Researcher: The starting design is a 63-residue minibinder against a DUF503 domain-containing protein from Planctomycetota.

Target: MVIGVLQVELVVDGSTSLKDKRRVVKSLKDRLHREHQVSVAEVGMQDSMTTAVLGIVMAASDVKYAQGAMDKLVDKIMAGRGYYVQDHNLELLTGQ

Starting binder: QSFQEAIREAVEDQLARVGIDDIALIDEIVERFREVFKRFRRRSRRRRRRRRRRRRRRRRRRR

Folding the sequences together gives this model.
């Protein structure tokens, strides 16, 4: 069993309030949850009007599958509109 | 909701989807996530601090 861990630092385009940022972040979280078998948590920068840090977790049975699925997830996030990705980090936890 | 609580919920949800209810494993994964997150955040903070320090050094050297 493999656990994929992805962290993403997002900057929301044109955000002028916490409400603006939260709307964009919620929309992304909902899409990721629907379209990928992942769980998403907001893990940093909660008090920033423009920046959010998301933690994304995926459990999978196979390393090659997990790597491919997580790579597709990163591509999807990078292609999203209404924000841009400042930084990300993907790791697979395999010490089971 | 704190960082720890948010990550633990995400890990528990994923393990439940694959039929795992192992508290020790959940704790281990949460700890590994926390260590990766610390390194990620330090990288971001160092980048911002280096930009500010370079601006201050340029101003001081000109004077």
């Amino acid at each position: 069993m493999v656990i994929g861990v992805l962290q993403v630092e997002l900057v929301v385009d044109g955000s002028t309030s916490l409400k603006d940022k939260r709307r964009v972040v919620k929309s992304l979280k909902d899409r990721l949850h629907r379209e990928h078998q992942v769980s998403v948590a907001e893990v940093g920068m909660q008090d920033s009007m423009t920046t959010a840090v998301l933690g994304i977790v995926m459990a999978a049975s196979d390393v090659k599958y997990a790597q491919g699925a997580m790579d597709k997830l990163v591509d999807k996030i990078m292609a999203g509109r209404g924000y841009y990705v400042q930084d990300h980090n993907l790791e697979l936890l395999t010490g089971q | 909701q704190s960082f720890q609580e948010a990550i633990r919920e995400a890990v528990e949800d994923q393990l439940a989807r694959v039929g795992i209810d192992d508290i020790a494993l959940i704790d281990e994964i949460v700890e590994r996530f926390r260590e990766v997150f610390k390194r990620f955040r330090r990288r971001s903070r160092r980048r911002r601090r280096r930009r500010r320090r370079r601006r201050r050094r340029r101003r001081r050297r000109r004077r």

How does it sit?

Modeller: Two binder helices lie across the target's sheet. The first runs past target Val43, Ser39, Val57 and Ala59. The second covers target Ile3, Val5 and Gln7, with arginines reaching target Glu9, Asp87 and Glu91. All structures and binding effects here are computed predictions, not experimental measurements.

Researcher: The opening round makes the binder replacements A10M, R43N and R57T. What happens?

Modeller: Ala10 rests against target Ser39 and Val57, Arg43 bonds to target Asp87 and the His88 backbone, and Arg57 has no stable partner. The variant ranks better and becomes the template, the design that further rounds build on. Met10 adds target Val40, Ala41 and Gly55, while Asn43 and Thr57 hold nothing. Broader coverage of the sheet probably outweighs the lost salt bridge and first-helix contacts.

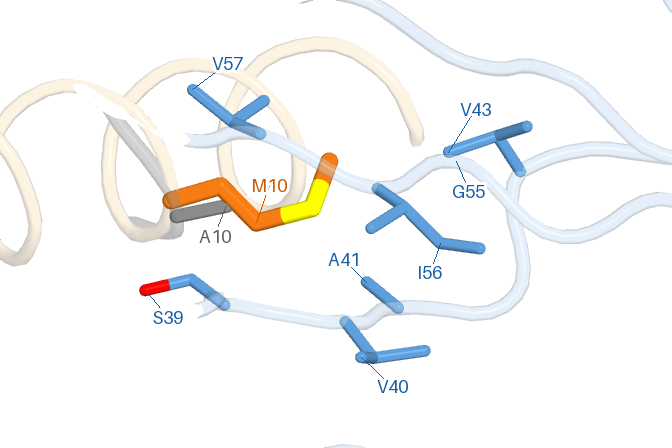
A10M beside target Ser39, Ala41 and Val57, with the old side chain gray, the new one orange and target residues blue. Dashes in these pictures mark polar contacts in a single prediction; the description keeps to bonds found in a majority of the models.

Researcher: What about V18A, R32Y, F40L and R41A?

Modeller: Val18 touches target Ala59, Arg32 meets target Leu93, Phe40 spans target Gln7 and Asp87 through Asn89, and Arg41 pairs with target Glu9. This set ranks far worse. No reliable pose emerges, so contacts cannot explain it, though shrinking three interface side chains may remove too much support.

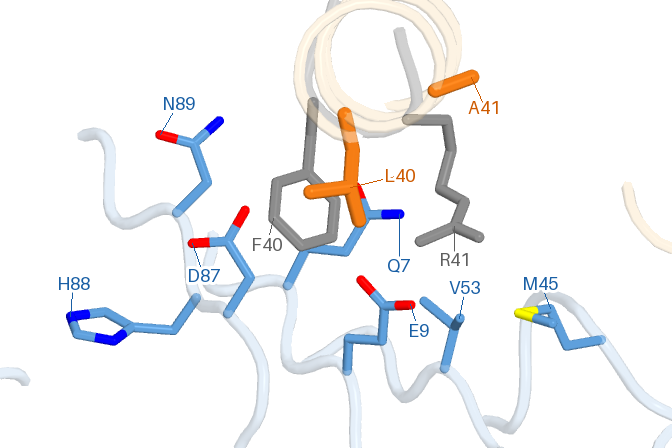
F40L and R41A near target Gln7, Glu9 and Asp87.

Researcher: And I29V with F37I, in the second helix?

Modeller: Ile29 lies on target Ile3, and Phe37 on target Gln7 and Val43. The pair is predicted to be deleterious. Both smaller residues keep those partners, but binder Arg41 and Ser44 lose their bonds to target Glu9, perhaps because the helix settles differently.

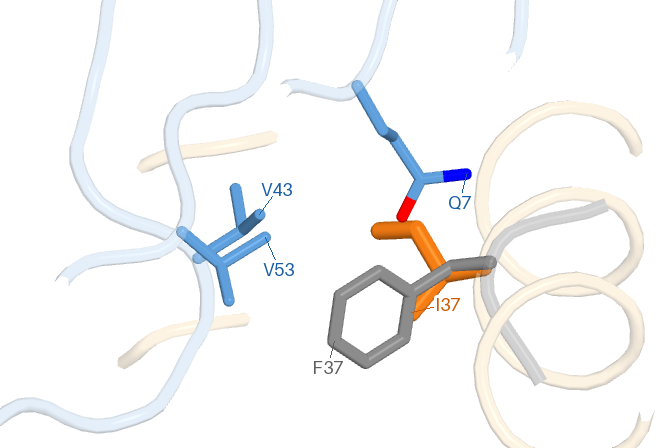
F37I with target Gln7, Val43 and Val53.

Researcher: How do F33V and V36I fare?

Modeller: Phe33 contacts target Val5 and Val57, while Val36 meets target Glu91. The result is expected to be a stronger binder and is the new template. Val33 keeps only target Val5, but Ile36 adds target Val5 and Leu93, and binder Phe37 and Phe40 gain partners. Redistributing bulk may seat the helix better, despite some lost polar bonds.

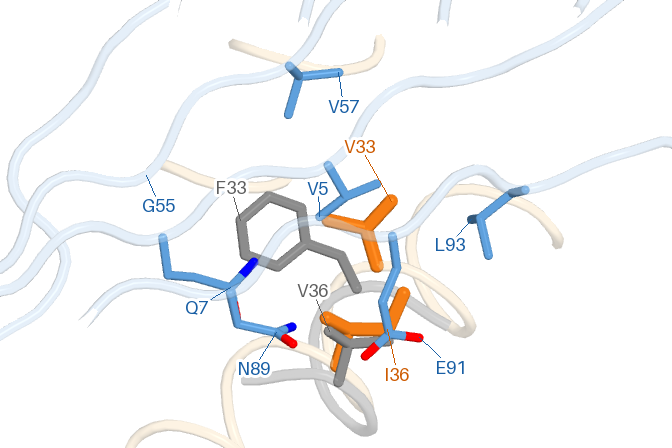
V36I and F33V among target Val5, Val57, Glu91 and Leu93.

Researcher: What do Q14V and R51E do?

Modeller: Gln14 lies over target Val57 and Met58, hydrogen bonding to target Ser39 and the Ala59 backbone. Arg51 bonds to target Gln86. The change is predicted to be neutral, so the template stays. Val14 covers much the same patch without hydrogen bonds, and Glu51 is unengaged. Nonpolar packing may compensate for the missing bonds.

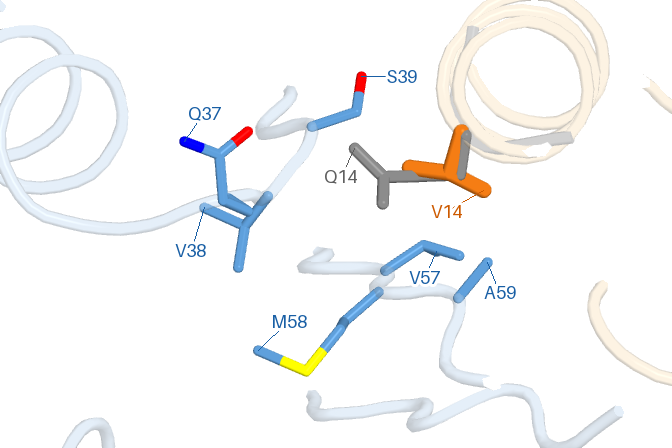
Q14V against target Ser39, Val57, Met58 and Ala59.

Researcher: What comes of D13E, V18M, R41V and R62L?

Modeller: Asp13 grazes target Ser39, Val18 sits on target Ala59, Arg41 skims target Val43, and Arg62 is free. Predicted to be beneficial, all four enter the template. Glu13 hydrogen bonds to target His33 and Ser39, Met18 stretches along target Ala59 through Ser61, and Val41 meets target Gly44 and Val53. Leu62 stays free. Longer reach and added nonpolar contact plausibly help, but no single replacement can take the credit.

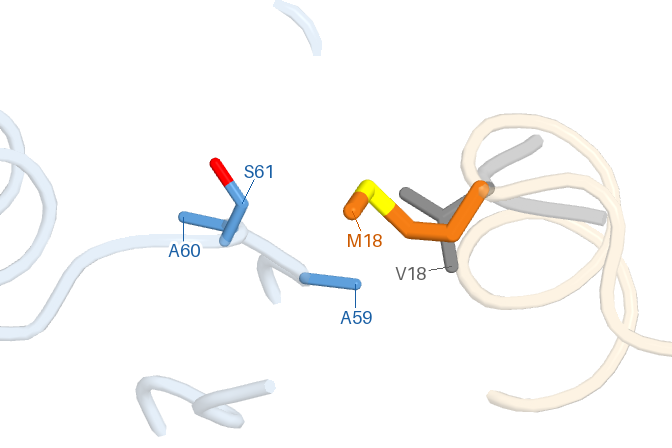
V18M alongside target Ala59, Ala60 and Ser61.

Researcher: And R32W with F37R?

Modeller: Arg32 leans on target Leu93, and Phe37 now covers target Val5, Gln7, Val43 and Gly55. A weaker binder is expected. Trp32 keeps its partner, while Arg37 retains just target Val43, adding a bond to its backbone. A charged group probably suits this largely nonpolar patch poorly.

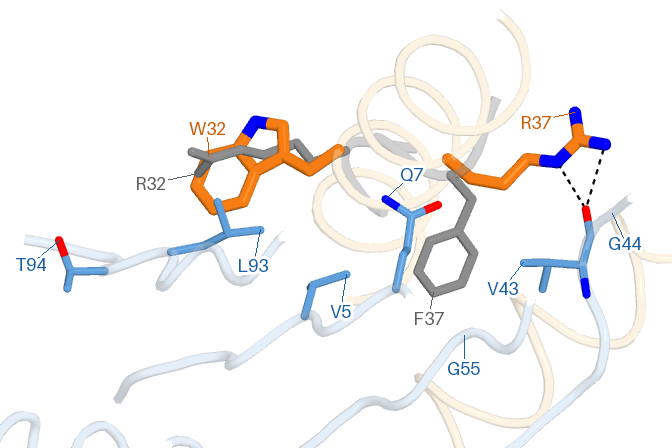
F37R and R32W with target Val5, Val43, Gly55 and Leu93.

Researcher: Suppose the round combines A6V, F40I, R45L and R48Q?

Modeller: Ala6 and Arg45 only brush target Ala41 and Met45, respectively. Phe40 bridges target Gln7 through Glu9, Val53 and Asp87 through Asn89, and Arg48 bonds to target Glu9 and Thr51. The combination ranks worse. Ile40 keeps only target Gln7 and Asn89, and Gln48 lacks the salt bridge. New contact from Leu45 and Gln48 to target Met45 apparently cannot compensate.

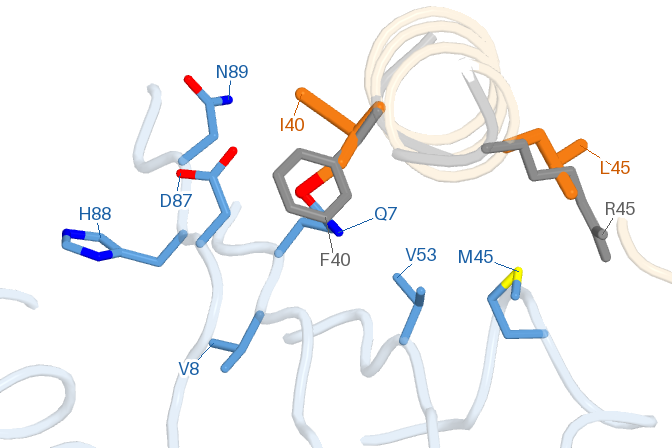
F40I and R45L near target Gln7, Met45 and Asn89.

Researcher: How about Q14D, I29F and R32L?

Modeller: Gln14 bonds to target Ser39 and the backbones of target Gln37 and Ala59. Ile29 and Arg32 touch target Ile3 and Leu93, respectively. These replacements are predicted to be harmful. Asp14 loses the backbone bonds, and binder Glu13 releases target Ser39, although Phe29 gains contacts and Leu32 keeps its partner. A short carboxylate may be costly to bury here.

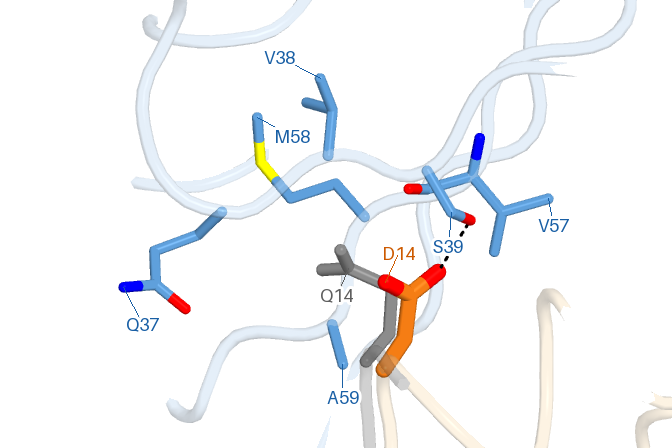
Q14D beside target Gln37, Ser39 and Ala59.

Researcher: What follows from I29L and F37M?

Modeller: Ile29 sits against target Ile3, with Phe37 on the patch around target Gln7 and Gly55. The pair is predicted to be harmless but is not carried forward. Leu29 keeps its partner, and Met37 holds target Gln7 and Gly55 while losing target Val5 and Val43. A flexible hydrophobic chain seems an adequate substitute for the ring.

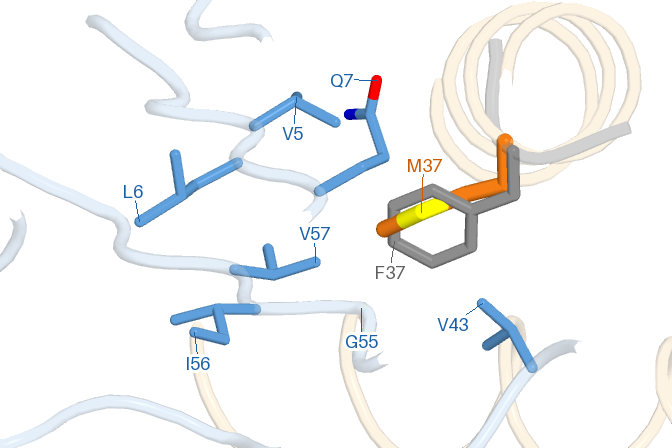
F37M over target Val5, Gln7, Val43 and Gly55.

Researcher: And F3L, M10H and R32F?

Modeller: Phe3 touches target Val43, and Arg32 target Leu93. Met10 covers target Ser39 through Ala41 and Val57. This variant is expected to be a much weaker binder. Leu3 keeps its contact, Phe32 hardly reaches its partner, His10 loses target Val57, and binder Glu13 loses target His33. The rigid, polar histidine probably fits the sheet less well than methionine.

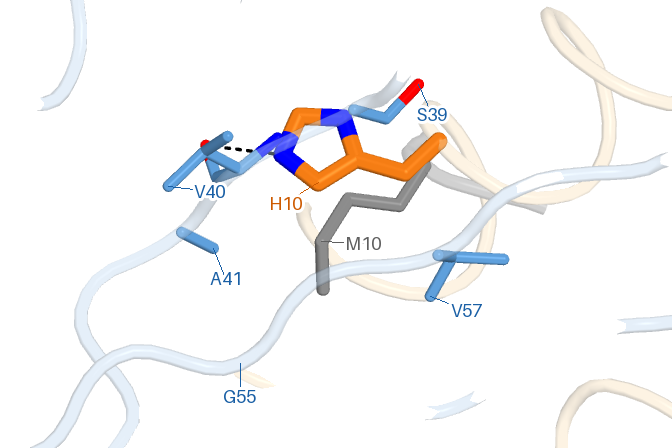
M10H with target Ser39, Val40, Ala41 and Val57.

Researcher: Where do L25K, F40G and R48T lead?

Modeller: Leu25 grazes target Met1, Phe40 spans the strands carrying target Gln7 and His88, and Arg48 holds target Glu9 and Thr51. The design ranks about level, leaving the template unchanged. The new residues make little contact, and binder Ser44 and Arg47 release target Glu9. However, the pose shifts, bringing binder Ile36 and Val41 to target Gln7, and binder Phe37 to target Val57. That resettling may offset losing the ring.

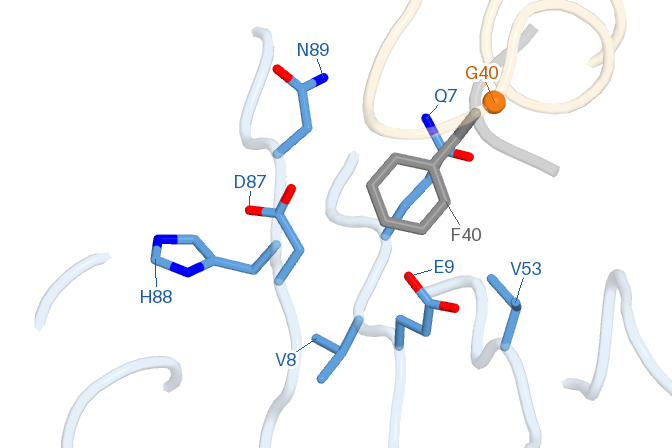
F40G amid target Gln7, Glu9, Asp87 and His88.

Researcher: What about Q14K with V41A?

Modeller: Gln14 bonds to target Gln37, Ser39 and Ala59, and Val41 rests on target Gly44 and Val53. The prediction is strongly deleterious. Of those bonds, Lys14 keeps only the one to target Gln37, while Ala41 loses steady contact. A partly buried charge, the missing valine packing or both could be responsible.

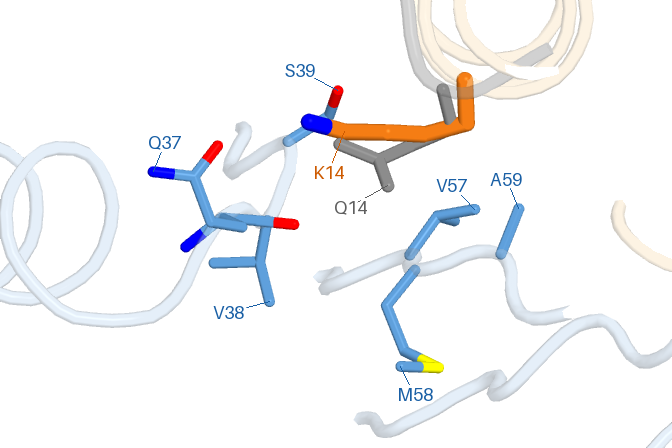
Q14K near target Gln37, Ser39, Val57 and Ala59.

Researcher: How do F40W and R51Q compare with the template?

Modeller: Phe40 has its broad footprint around target Gln7 and His88, whereas Arg51 just skims target Gln86. They rank worse. Though larger, Trp40 loses target Val8, Glu9 and Val53. Gln51 is free, and binder Arg47 loses its salt bridge to target Glu9. The bulkier ring may fit awkwardly across these strands.

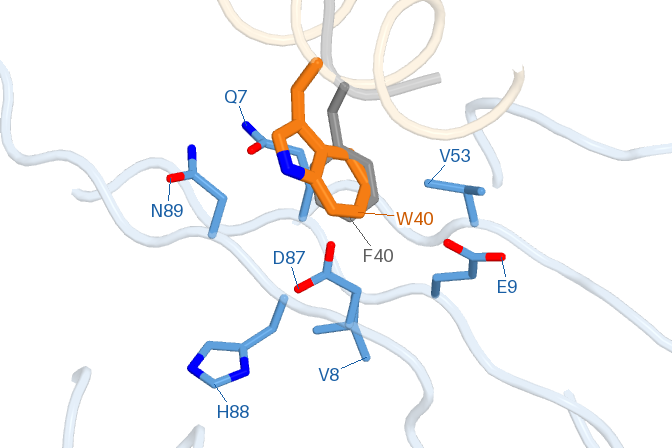
F40W against target Gln7, Glu9, Val53 and His88.

Researcher: And F3L, M18Q and I29T?

Modeller: Phe3 meets target Val43, Met18 lines target Ala59 through Ser61, and Ile29 touches target Ile3. The predicted effect is neutral, and the template stands. Leu3 keeps its partner and Thr29 nearly loses contact. Gln18 gives up target Ser61 but hydrogen bonds to the target's Ala59 backbone, which may balance the reduced packing.

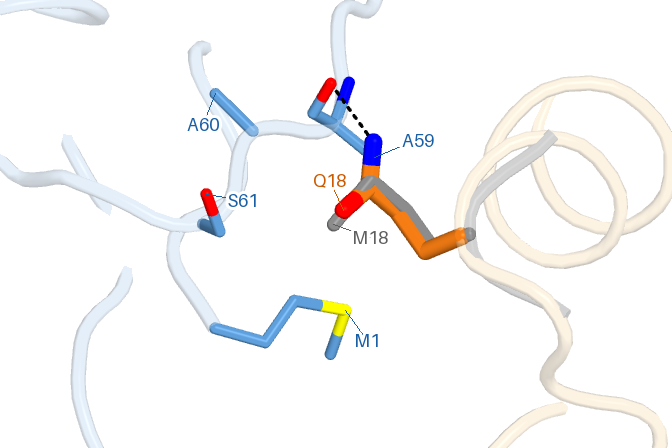
M18Q beside target Ala59, Ala60 and Ser61.

Researcher: What happens with L25I, V33I, F37I and F40K?

Modeller: Leu25 brushes target Met1, Val33 touches target Val5, and both phenylalanines cover the sheet around target Gln7. Together the replacements are predicted to be harmful. Ile25 is free and Ile33 adds target Val57, but Ile37 loses target Val5 and Gly55. Lys40 forms a salt bridge with target Asp87 while covering less surface. The lost aromatic packing probably outweighs these gains.

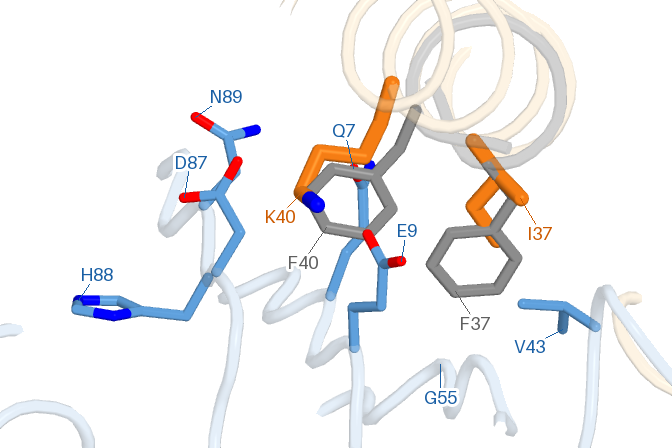
F40K and F37I with target Gln7, Val43, Gly55 and Asp87.

Researcher: And M18Q, R32I, R34V and I36R?

Modeller: Met18 lies along target Ala59 through Ser61, Arg32 meets target Leu93, and Arg34 has no steady partner. Ile36 contacts target Val5, Glu91 and Leu93. This set ranks about the same and is not kept. Gln18 again bonds to the target backbone, Ile32 keeps its partner, and Val34 is free. Arg36 trades nonpolar contacts for a salt bridge with target Glu91, seemingly an even exchange.

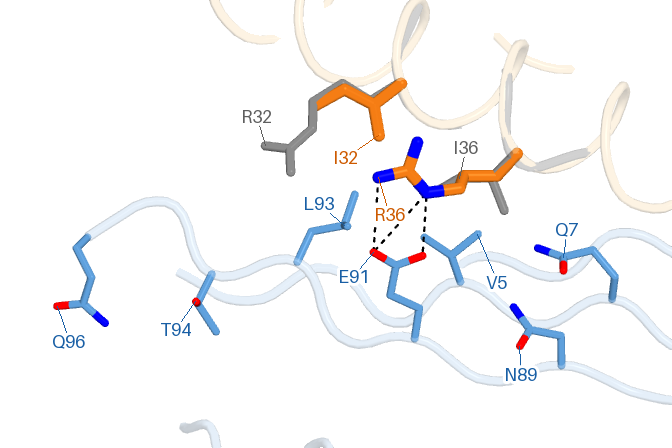
I36R and R32I near target Val5, Glu91 and Leu93.

Researcher: Which design is best overall?

Modeller: The template from round six, carrying A10M, D13E, V18M, F33V, V36I, R41V, R43N, R57T and R62L. It ranks far better than the start, and its interface is predicted with confidence.

Final binder: QSFQEAIREMVEEQLARMGIDDIALIDEIVERVREIFKRFVRNSRRRRRRRRRRRRTRRRRLR

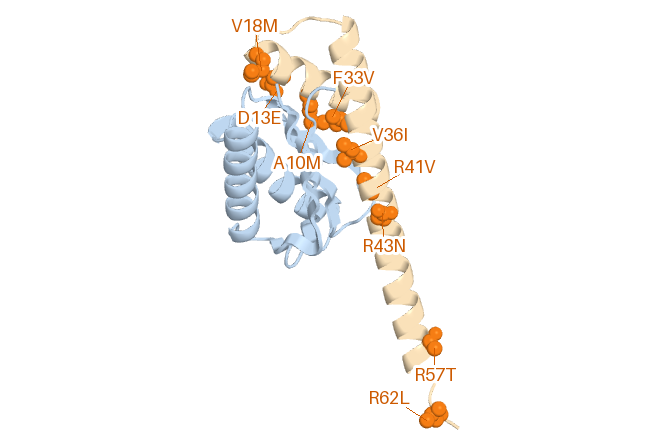
The whole final complex, with the target pale blue, the binder pale orange and side chains that differ from the start as orange spheres.

Researcher: What does this target want from a binder?

Modeller: Replacements come in groups, so individual preferences are inferences. On the binder's first helix, the predictions favor flexible, nonpolar Met10 over target Val57, and Glu13 reaching target His33 and Ser39. Binder position 14 appears to need an uncharged residue, glutamine or valine, and position 18 suits a longer chain, methionine or glutamine.

On the second helix, they favor compact Val33 with Ile36, phenylalanine or methionine at 37, Phe40 across the strands, and Val41. Arginine is tolerated at 36, where it reaches target Glu91. Binder Ser44, Arg47 and Arg48 complement the acidic patch at target Glu9 and Asp87.

The predictions disfavor designs with histidine at 10, either charge at 14, isoleucine or arginine at 37, or alanine at 41. Designs with leucine, isoleucine, lysine or tryptophan at 40 also rank worse, and the glycine variant holds level in a shifted pose. Overall, they favor side chains shaped to the sheet over bulk alone, with charges placed beside polar partners.